A histidine on a strand of the target, gamma-glutamylcyclotransferase from Ruficoccus, marked the site studied here, beside a short proline-alanine-glycine stretch and a surface rich in aromatic side chains. The binder was an antibody Fv. All structures and binding outcomes described here were computed, not measured in experiments.

Target sequence: MRVFVYGTLKPGGFYWPRYAEGKVTAHQPARTRGLLYHLPAGYPALTEGEGWARGTLLTLKDEAALAGFDELEGYRIGRPPEQNDYQRRKVECEDEHGNSLGPVWAYLMLPEKVREMGGIRIHADTWTGPPV

Starting design: VH: EVQLQQSGPELVQPGASVKISCKTSGYRLSTRIIHWVKQSHGKSLEWIGGIDSLIGLTSYKQSFKDKATLTVDKSSSTAYMELNSLTSEDSAVYYCATQLARYWGQGTLVTVSA VL: DILLTQSPAILSVSPGERVSFSCRASQSTNGYLHWFQQRINGSPRLLIEYVSRLGSGIPSRFSGSGSGTDFTLTINSVESEDIADYYCQQNNIFKSTFGSGTKLEIK

Backbone model:
Amino acid sequence: MRVFVYGTLKPGGFYWPRYAEGKVTAHQPARTRGLLYHLPAGYPALTEGEGWARGTLLTLKDEAALAGFDELEGYRIGRPPEQNDYQRRKVECEDEHGNSLGPVWAYLMLPEKVREMGGIRIHADTWTGPPV
Amino acid sequence: EVQLQQSGPELVQPGASVKISCKTSGYRLSTRIIHWVKQSHGKSLEWIGGIDSLIGLTSYKQSFKDKATLTVDKSSSTAYMELNSLTSEDSAVYYCATQLARYWGQGTLVTVSA
Amino acid sequence: DILLTQSPAILSVSPGERVSFSCRASQSTNGYLHWFQQRINGSPRLLIEYVSRLGSGIPSRFSGSGSGTDFTLTINSVESEDIADYYCQQNNIFKSTFGSGTKLEIK
């Protein structure tokens, strides 16, 4: 189970100790295509689109670790996408050198939900907090 | 529109406990994390702690760890704060607020008197 | 934890004057610095989020600035309805700290 993370679940992120520590067997820097936003609620969102988002590719110990991430991200299998906070989808990931790491899970937000939340476009490829 | 409605004022005796409610309505992403804030009469705002209403995870200011307990009832969209072992120093207005304090409850006056 | 120091404790100005409120953090807030107004007997009201972003419905005479550890709230031309206490707040995803507040009085 591999998951690309770009926000609070990155190593050193707020939710790492509770959801990832002891449940991640490997991690490496990675990037994926998409548009990054800072939400006024305090955390980031990634949408589909022409851009890059840098983060961390996590290898999870088991399916229980992935289920924990789903809970944290407000995603449930079979629930209509507009009722989820984030939608879990397969994305193509690359390492720092542009080599393919293959398809991995990532949590994306619907563009209309980002707009409704007042999302602020991050033109850099990395979320490190609100754009200033 | 997001609204936070708090329970009414409390008059309690020293040593007792009180439980304050904060019912949320409006967009759920805007009300996921609920913070609690103390304001003694004529004093500044003091953060007590916060709770993630989706997963139940709590964070407390160190000085409130043994004083306050935050819980949530997801079925009623209601967050709760219980204050234990009340003293006159706990007399204050208590607010709930959304995760970046964009929306605030009306406040709950707690008066501790012998 | 981050300590927020507001100065001065009281500002006394005449209507129409420009006034500035100071907030200093003990360490970087990473842009998670917000400003609130509290009128007597009222709940706090968001004025500025993320250092400089005006809150919804807030008059344009309010503005915020700063970076790192030093932040300023400015009222360009004070009106009588601006009599209130003003607080800065560090608030990221899950932790929060308030400054001690500055009272604005009208002469």
């Amino acid at each position: 189970m591999r998951v690309f993370v770009y926000g609070t679940l990155k190593p050193g992120g707020f939710y790492w100790p509770r959801y990832a520590e002891g449940k991640v067997t490997a991690h490496q820097p990675a990037r994926t295509r998409g548009l990054l936003y800072h939400l006024p609620a305090g955390y980031p969102a990634l949408t589909e689109g022409e851009g890059w988002a840098r983060g961390t590719l996590l290898t999870l110990k088991d399916e229980a670790a992935l289920a924990g991430f789903d809970e944290l991200e407000g995603y449930r299998i079979g629930r209509p996408p507009e009722q989820n906070d984030y939608q879990r989808r397969k994305v193509e990931c690359e390492d720092e050198h542009g080599n393919s790491l293959g398809p991995v899970w990532a949590y994306l937000m619907l563009p209309e939900k980002v707009r409704e939340m007042g999302g602020i476009r991050i033109h850099a490829d990395t979320w490190t907090g609100p754009p200033v | 529109e997001v609204q936070l409605q708090q329970s009414g004022p409390e008059l309690v005796q020293p040593g007792a406990s009180v439980k304050i409610s904060c019912k949320t309505s409006g967009y759920r992403l805007s009300t996921r994390i609920i913070h609690w804030v103390k304001q003694s009469h004529g004093k500044s705002l003091e953060w007590i702690g916060g709770i993630d209403s989706l997963i139940g995870l709590t964070s407390y200011k160190q000085s409130f760890k043994d004083k306050a307990t935050l819980t949530v009832d997801k079925s009623s969209s209601t967050a709760y704060m219980e204050l234990n072992s009340l003293t006159s120093e706990d007399s204050a207005v208590y607010y709930c607020a959304t995760q970046l304090a964009r929306y605030w409850g009306q406040g709950t006056l707690v008066t501790v008197s012998a | 934890d981050i300590l927020l120091t507001q100065s001065p404790a009281i500002l006394s100005v005449s209507p129409g004057e420009r006034v500035s409120f100071s907030c200093r953090a003990s360490q970087s807030t990473n842009g998670y610095l917000h400003w609130f107004q509290q009128r007597i007997n009222g709940s706090p009201r968001l004025l500025i989020e993320y250092v400089s972003r005006l809150g919804s419905g807030i008059p344009s005479r309010f503005s915020g600035s700063g970076s790192g550890t030093d932040f300023t709230l400015t009222i360009n031309s004070v009106e009588s309805e601006d009599i209130a206490d003003y607080y800065c707040q560090q608030n990221n995803i899950f932790k929060s700290t308030f400054g001690s507040g500055t009272k604005l009085e009208i002469k």

Binder residues carry the prefix H: (heavy chain) or L: (light chain), and target residues carry none. Numbering is sequential along each chain and follows no antibody scheme.

In the starting model, the light chain covered that histidine, His38, along with Pro40, Gly42 and the loop from Thr128 to Pro130. CDR-H3 lay against Pro40 and Ala41, CDR-H2 faced Tyr15 and the helical residues Arg18, Tyr19, Glu71 and Leu72, and CDR-H1 reached Asp85, Lys113 and Met117. Each round was compared with the reference, the best design up to that point.

## Round 1: L:Asn30→His

L:Asn30 in CDR-L1, which hydrogen-bonded to the backbone of Thr128, was replaced by histidine. Computed binding went down, and the starting design remained the reference. The histidine only grazed Pro130, suggesting that its ring could not place a hydrogen-bonding group where the amide had.

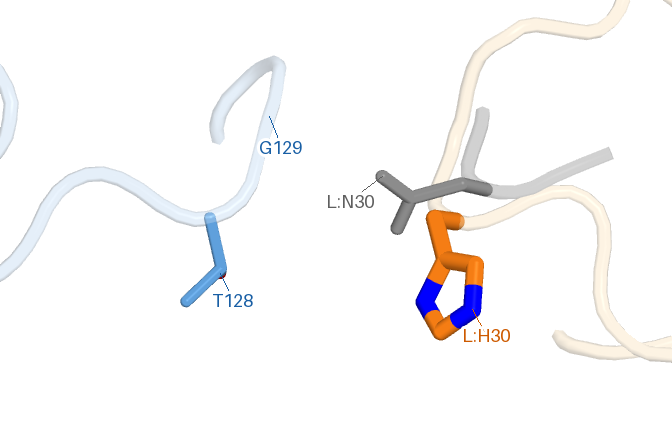
L:Asn30→His beside Thr128 and Gly129, with the old side chain in gray, the new one in orange and target residues in blue. In every panel, a dashed line is a polar contact in that particular model; the discussion ignores those that don't recur across predictions.

## Round 2: H:Asp52→Tyr

Tyrosine replaced H:Asp52, a CDR-H2 residue hydrogen-bonded to Tyr15. Computed binding fell sharply, and the variant was dropped. The complex could not be modelled reliably, so its contacts were unknown, but a large ring may not have fitted the space of a short carboxylate.

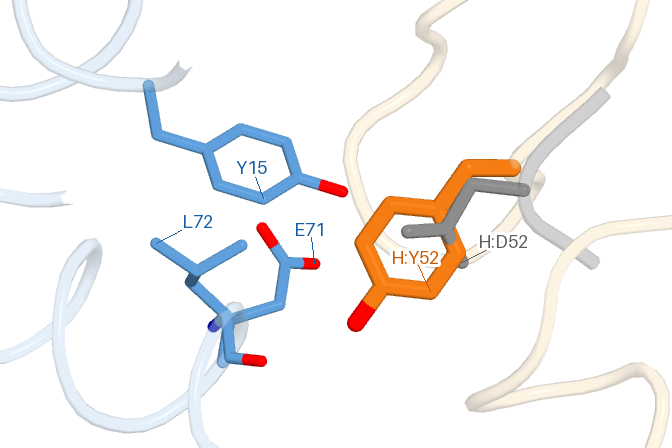
H:Asp52→Tyr laid onto the earlier design's pose, with Tyr15, Glu71 and Leu72.

## Round 3: L:Asn30→Met

L:Asn30, the partner of the Thr128 backbone, was changed to methionine. This lowered computed binding, so asparagine stayed. Methionine merely brushed Thr128 and Pro130, while H:Ile55 lost contact with Leu72 and H:Gln99 lost its hydrogen bond to Ala41. As with histidine, the missing bond to Thr128 was a likely cause.

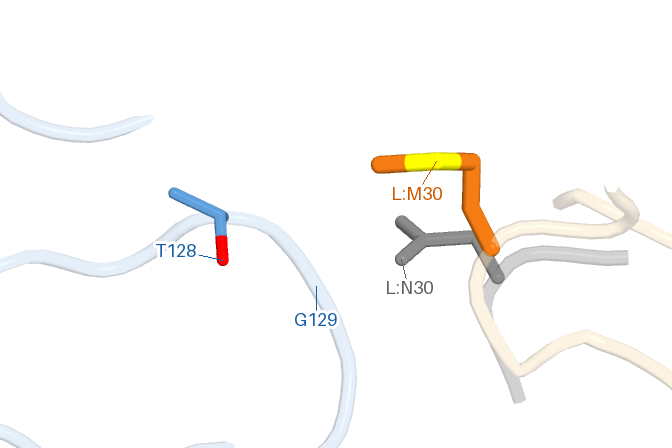
L:Asn30→Met beside Thr128 and Gly129.

## Round 4: H:Arg32→Val

H:Arg32 in CDR-H1 formed a salt bridge with Asp85 and a hydrogen bond to the Leu72 backbone. With valine in its place, computed binding went down, and the reference stood. Valine had no stable contact with the target, and H:Ile55 came away from Glu71 and Leu72. H:Ser30 gained hydrogen bonds to Asp85 and H:Leu54 met Glu71, but these apparently did not make up for the long, charged side chain.

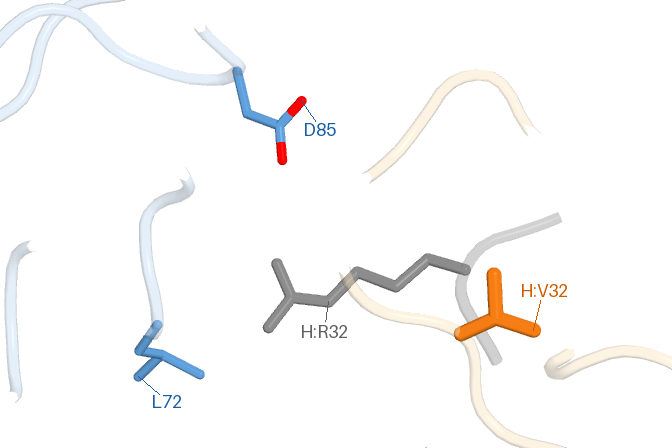
H:Arg32→Val with Leu72 and Asp85.

## Round 5: L:Tyr50→Phe

This replacement removed the hydroxyl of L:Tyr50 in CDR-L2. The tyrosine lay against His38, Pro40 and Pro130, and hydrogen-bonded to His38 and the backbones of Pro40 and Gly42. Computed binding dropped steeply, and tyrosine was retained. Phenylalanine kept only the Pro130 contact, and the links from L:Asn30 to Thr128 and from H:Ile55 to Leu72 also disappeared. The hydroxyl probably both satisfied the target's polar groups and held the ring in position.

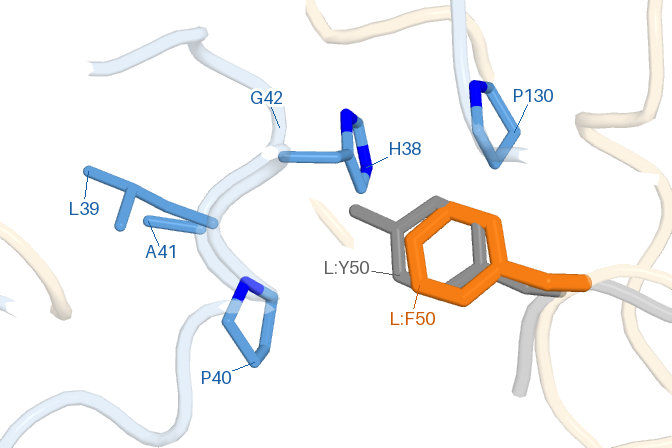
L:Tyr50→Phe among His38, Pro40, Gly42 and Pro130.

## Round 6: H:Leu100→Ile

H:Leu100 in CDR-H3, resting on Ala41, was exchanged for its isomer isoleucine. Computed binding held about level, leaving the reference in place. Isoleucine touched Pro40 instead, and L:Ile93 traded Gly42 for Phe14. The new nonpolar contacts seemed to be worth about as much as the old.

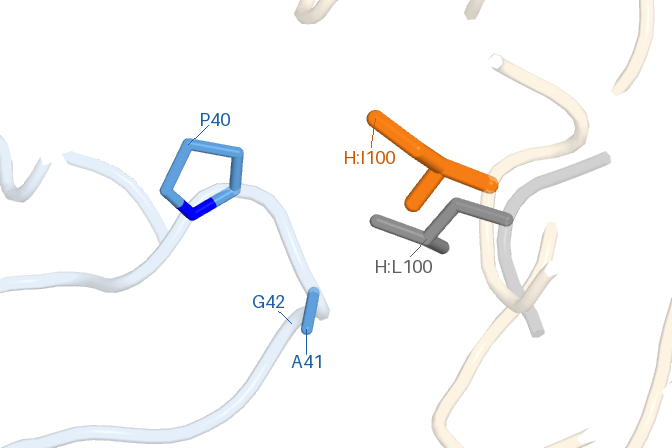
H:Leu100→Ile beside Pro40, Ala41 and Gly42.

## Round 7: H:Leu57→Ile

The same exchange was made at H:Leu57 in CDR-H2, which lay against Tyr15 and Arg18. There was little change in computed binding, and leucine was kept. Isoleucine reached the same partners, so this patch appeared indifferent to where the side chain branched.

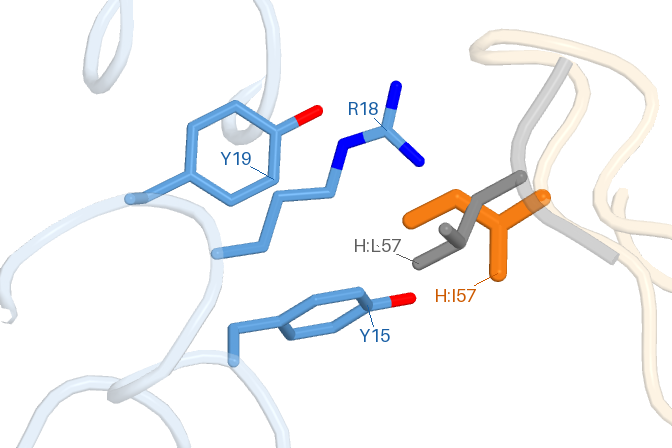
H:Leu57→Ile with Tyr15, Arg18 and Tyr19.

## Round 8: H:Ile55→Gln

Glutamine replaced H:Ile55, a CDR-H2 residue nestled against Tyr19, Glu71 and Leu72. Computed binding went down, and the replacement was discarded. Glutamine still touched Tyr19 and formed hydrogen bonds to it and to Glu71. H:Tyr27 and H:Leu54 gained contacts, while H:Leu57 lost Tyr15. The new hydrogen bonds may not have repaid the cost of taking a polar amide out of water.

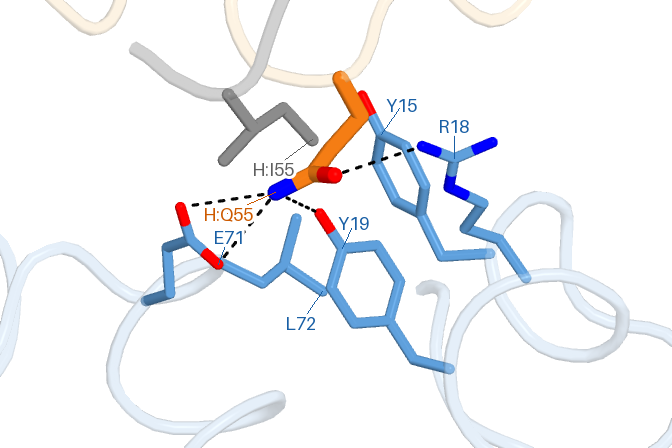
H:Ile55→Gln among Tyr15, Tyr19, Glu71 and Leu72.

## Round 9: H:Asp52→Phe and L:Gly31→Leu

Phenylalanine replaced H:Asp52, the hydrogen-bond partner of Tyr15, and leucine replaced L:Gly31 in CDR-L1, which skimmed Pro130 and Val132. Together they sent computed binding far down, and neither was kept. No dependable model of the complex emerged. An aromatic ring at H:52 could have been enough, given round 2, so the effect of the leucine remained unknown.

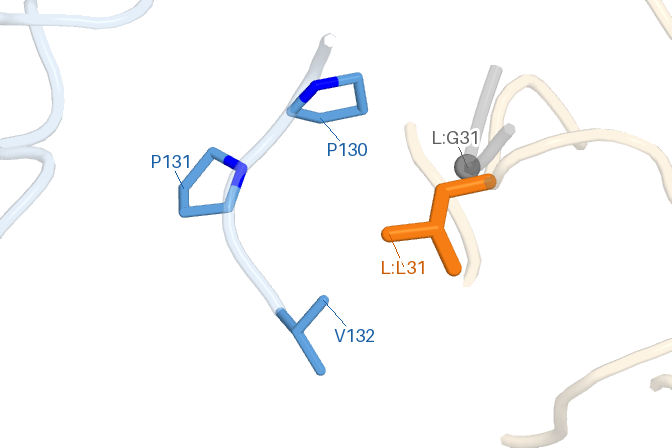
L:Gly31→Leu near Pro130, Pro131 and Val132.

## Round 10: H:Ile55→Val

H:Ile55, in contact with Tyr19, Glu71 and Leu72, was shortened to valine. Computed binding went up, and this variant became the reference. Valine kept Tyr19 and Glu71 but no longer reached Leu72, so the contacts alone did not explain the gain. Taken with the glutamine result, it suggested that a compact nonpolar side chain sat most comfortably against these helices.

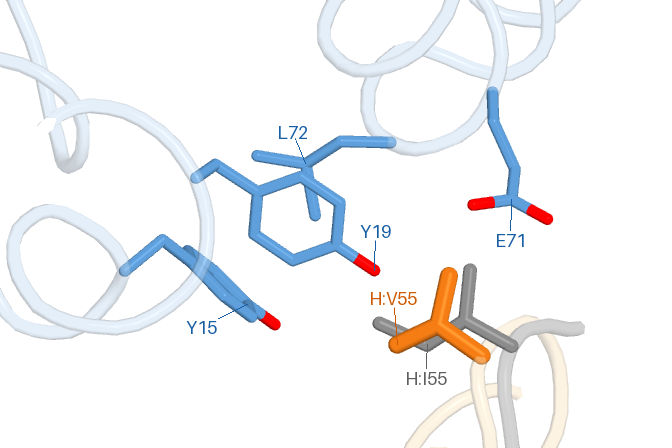
H:Ile55→Val among Tyr15, Tyr19, Glu71 and Leu72.

## Round 11: H:Ile33→Phe

H:Ile33 in CDR-H1, which made only glancing contact with Tyr15 and Tyr43, was enlarged to phenylalanine. Computed binding rose, and H:Phe33 joined H:Val55 in the reference. The ring settled against Phe14, probably filling space on this aromatic surface that isoleucine had left open. Nearby, H:Leu29 gained contact with Tyr43, and H:Arg28 bonded to the Gln83 backbone while approaching the similarly charged Arg79.

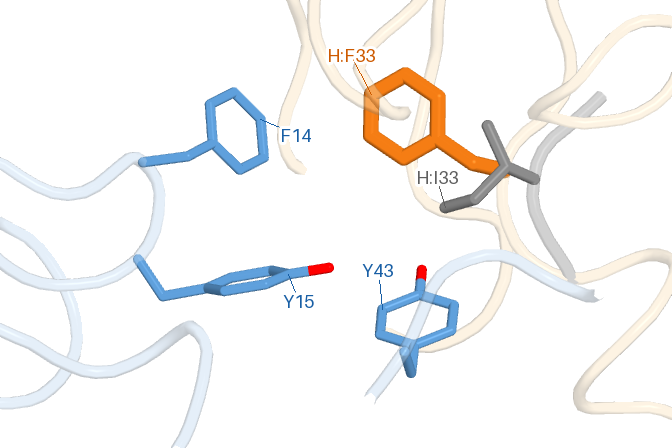
H:Ile33→Phe with Phe14, Tyr15 and Tyr43.

## Round 12: L:Asn92→Lys

Lysine was introduced at L:Asn92 in CDR-L3, which had no lasting contact with the target. Computed binding declined, and the reference was unchanged. Lysine found no steady partner either. Heavy-chain contacts shifted, with H:Tyr27 switching from Lys113 to Glu116 and H:Arg28 losing Gln83, but nothing clearly accounted for the decline.

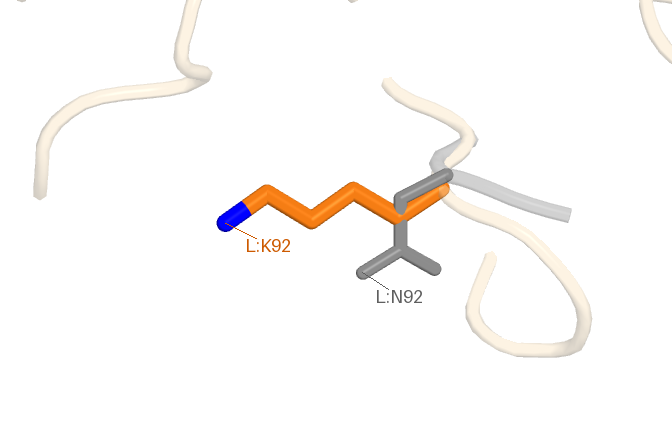
L:Asn92→Lys, with no target residue near enough to be drawn.

## Round 13: H:Ser59→Leu

H:Ser59 in CDR-H2, just within reach of Phe14, was changed to leucine. Computed binding went down, so serine remained. Leucine did lie against Phe14, and H:Val55 reached Leu72, but H:Arg28 lost its bond to Gln83. Extra bulk may have disturbed the fit around Phe14, which H:Phe33 and L:Phe94 already touched.

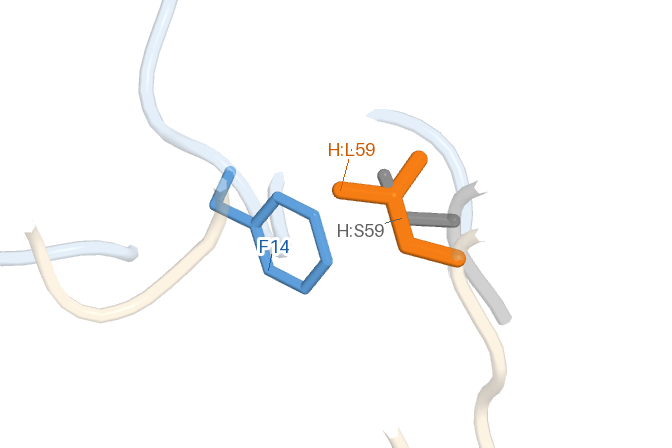
H:Ser59→Leu beside Phe14.

## Round 14: H:Arg32→Phe and H:Gln99→Trp

Aromatic residues replaced H:Arg32, which in the reference touched Leu72 and bonded to its backbone, and H:Gln99 in CDR-H3, which bonded to the Ala41 backbone. A large drop in computed binding followed, and both replacements were set aside. The binder could no longer be placed with confidence. Lost hydrogen bonds and crowding were plausible causes, but neither replacement could be singled out.

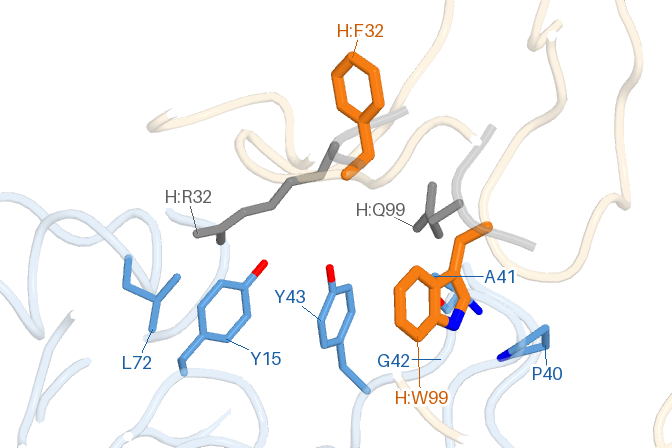
H:Arg32→Phe and H:Gln99→Trp with Tyr15, Ala41, Tyr43 and Leu72.

## Round 15: L:Phe94→Ile

Isoleucine replaced L:Phe94 in CDR-L3, which by then contacted Thr8, Phe14 and Tyr15. Computed binding stayed about the same, and the reference kept phenylalanine. Isoleucine touched only Phe14, suggesting that nonpolar contact with that ring was sufficient here.

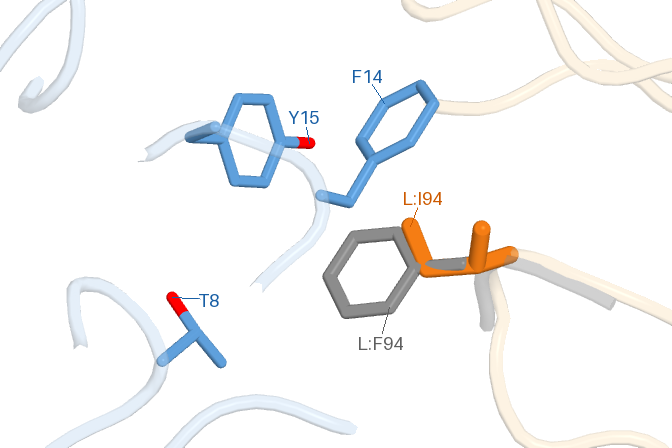
L:Phe94→Ile with Thr8, Phe14 and Tyr15.

## Round 16: H:Leu54→Arg and H:Ser59→Gly

In CDR-H2, arginine replaced H:Leu54, which lightly touched Glu71, Leu72 and Gly74, and glycine replaced H:Ser59 at the edge of Phe14. Computed binding went up, and both entered the reference. Arginine lay across Gly74 and formed a salt bridge with Asp85, despite the nearby positive charge of Arg79, while glycine remained marginal to Phe14. H:Tyr27 moved from Lys113 and Met117 to Asp85, H:Leu29 gained Tyr86, and H:Arg28 was no longer close to Arg79. The salt bridge was a plausible contributor, as was added loop flexibility from glycine, but neither replacement was tested alone.

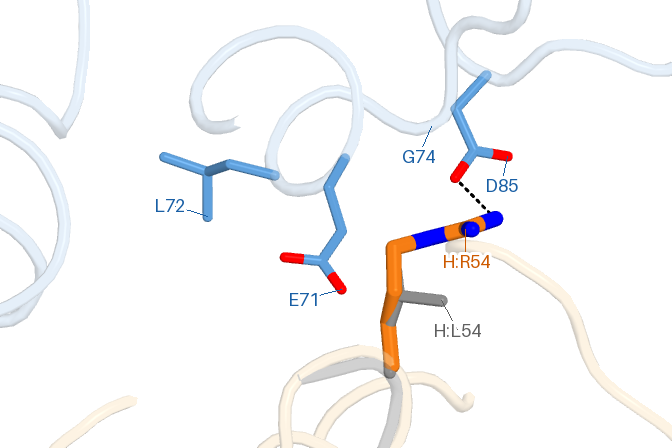
H:Leu54→Arg with Glu71, Leu72, Gly74 and Asp85.

## The resulting design

The best design combined H:Ile33→Phe, H:Leu54→Arg, H:Ile55→Val and H:Ser59→Gly with the original light chain. Its computed binding was far above that of the start, and its interface was predicted with confidence.

Final design: VH: EVQLQQSGPELVQPGASVKISCKTSGYRLSTRFIHWVKQSHGKSLEWIGGIDSRVGLTGYKQSFKDKATLTVDKSSSTAYMELNSLTSEDSAVYYCATQLARYWGQGTLVTVSA VL: DILLTQSPAILSVSPGERVSFSCRASQSTNGYLHWFQQRINGSPRLLIEYVSRLGSGIPSRFSGSGSGTDFTLTINSVESEDIADYYCQQNNIFKSTFGSGTKLEIK

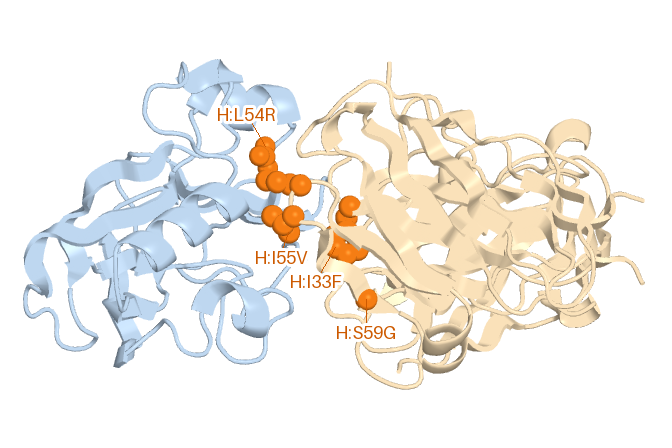
The final complex, with the target in pale blue, the binder in pale orange and the side chains that differ from the start as orange spheres.

## What the predictions favored

The predictions favored well-placed polar side chains, often directed at the target's backbone. The clearest case was tyrosine at L:50, bonded to His38, Pro40 and Gly42. Aspartate at H:52 for Tyr15, asparagine at L:30 for Thr128 and arginine at H:32 for Leu72 each outperformed the alternatives tried. H:Gln99 bonded to Ala41 in the same manner, although it was never varied alone.

Around these anchors, the models preferred nonpolar side chains of suitable size: phenylalanine at H:33 against Phe14, and valine at H:55 against Tyr19 and Glu71. Isoleucine was tolerated at H:57, H:100 and L:94. Arginine at H:54, reaching Asp85, and glycine at H:59 were favored as a pair.

The predictions argued against removing the L:Tyr50 hydroxyl, placing an aromatic ring at H:52, or placing rings at H:32 and H:99 together. Glutamine at H:55, leucine at H:59 and lysine at L:92 also lowered computed binding, the first two even though they made new contacts with the target.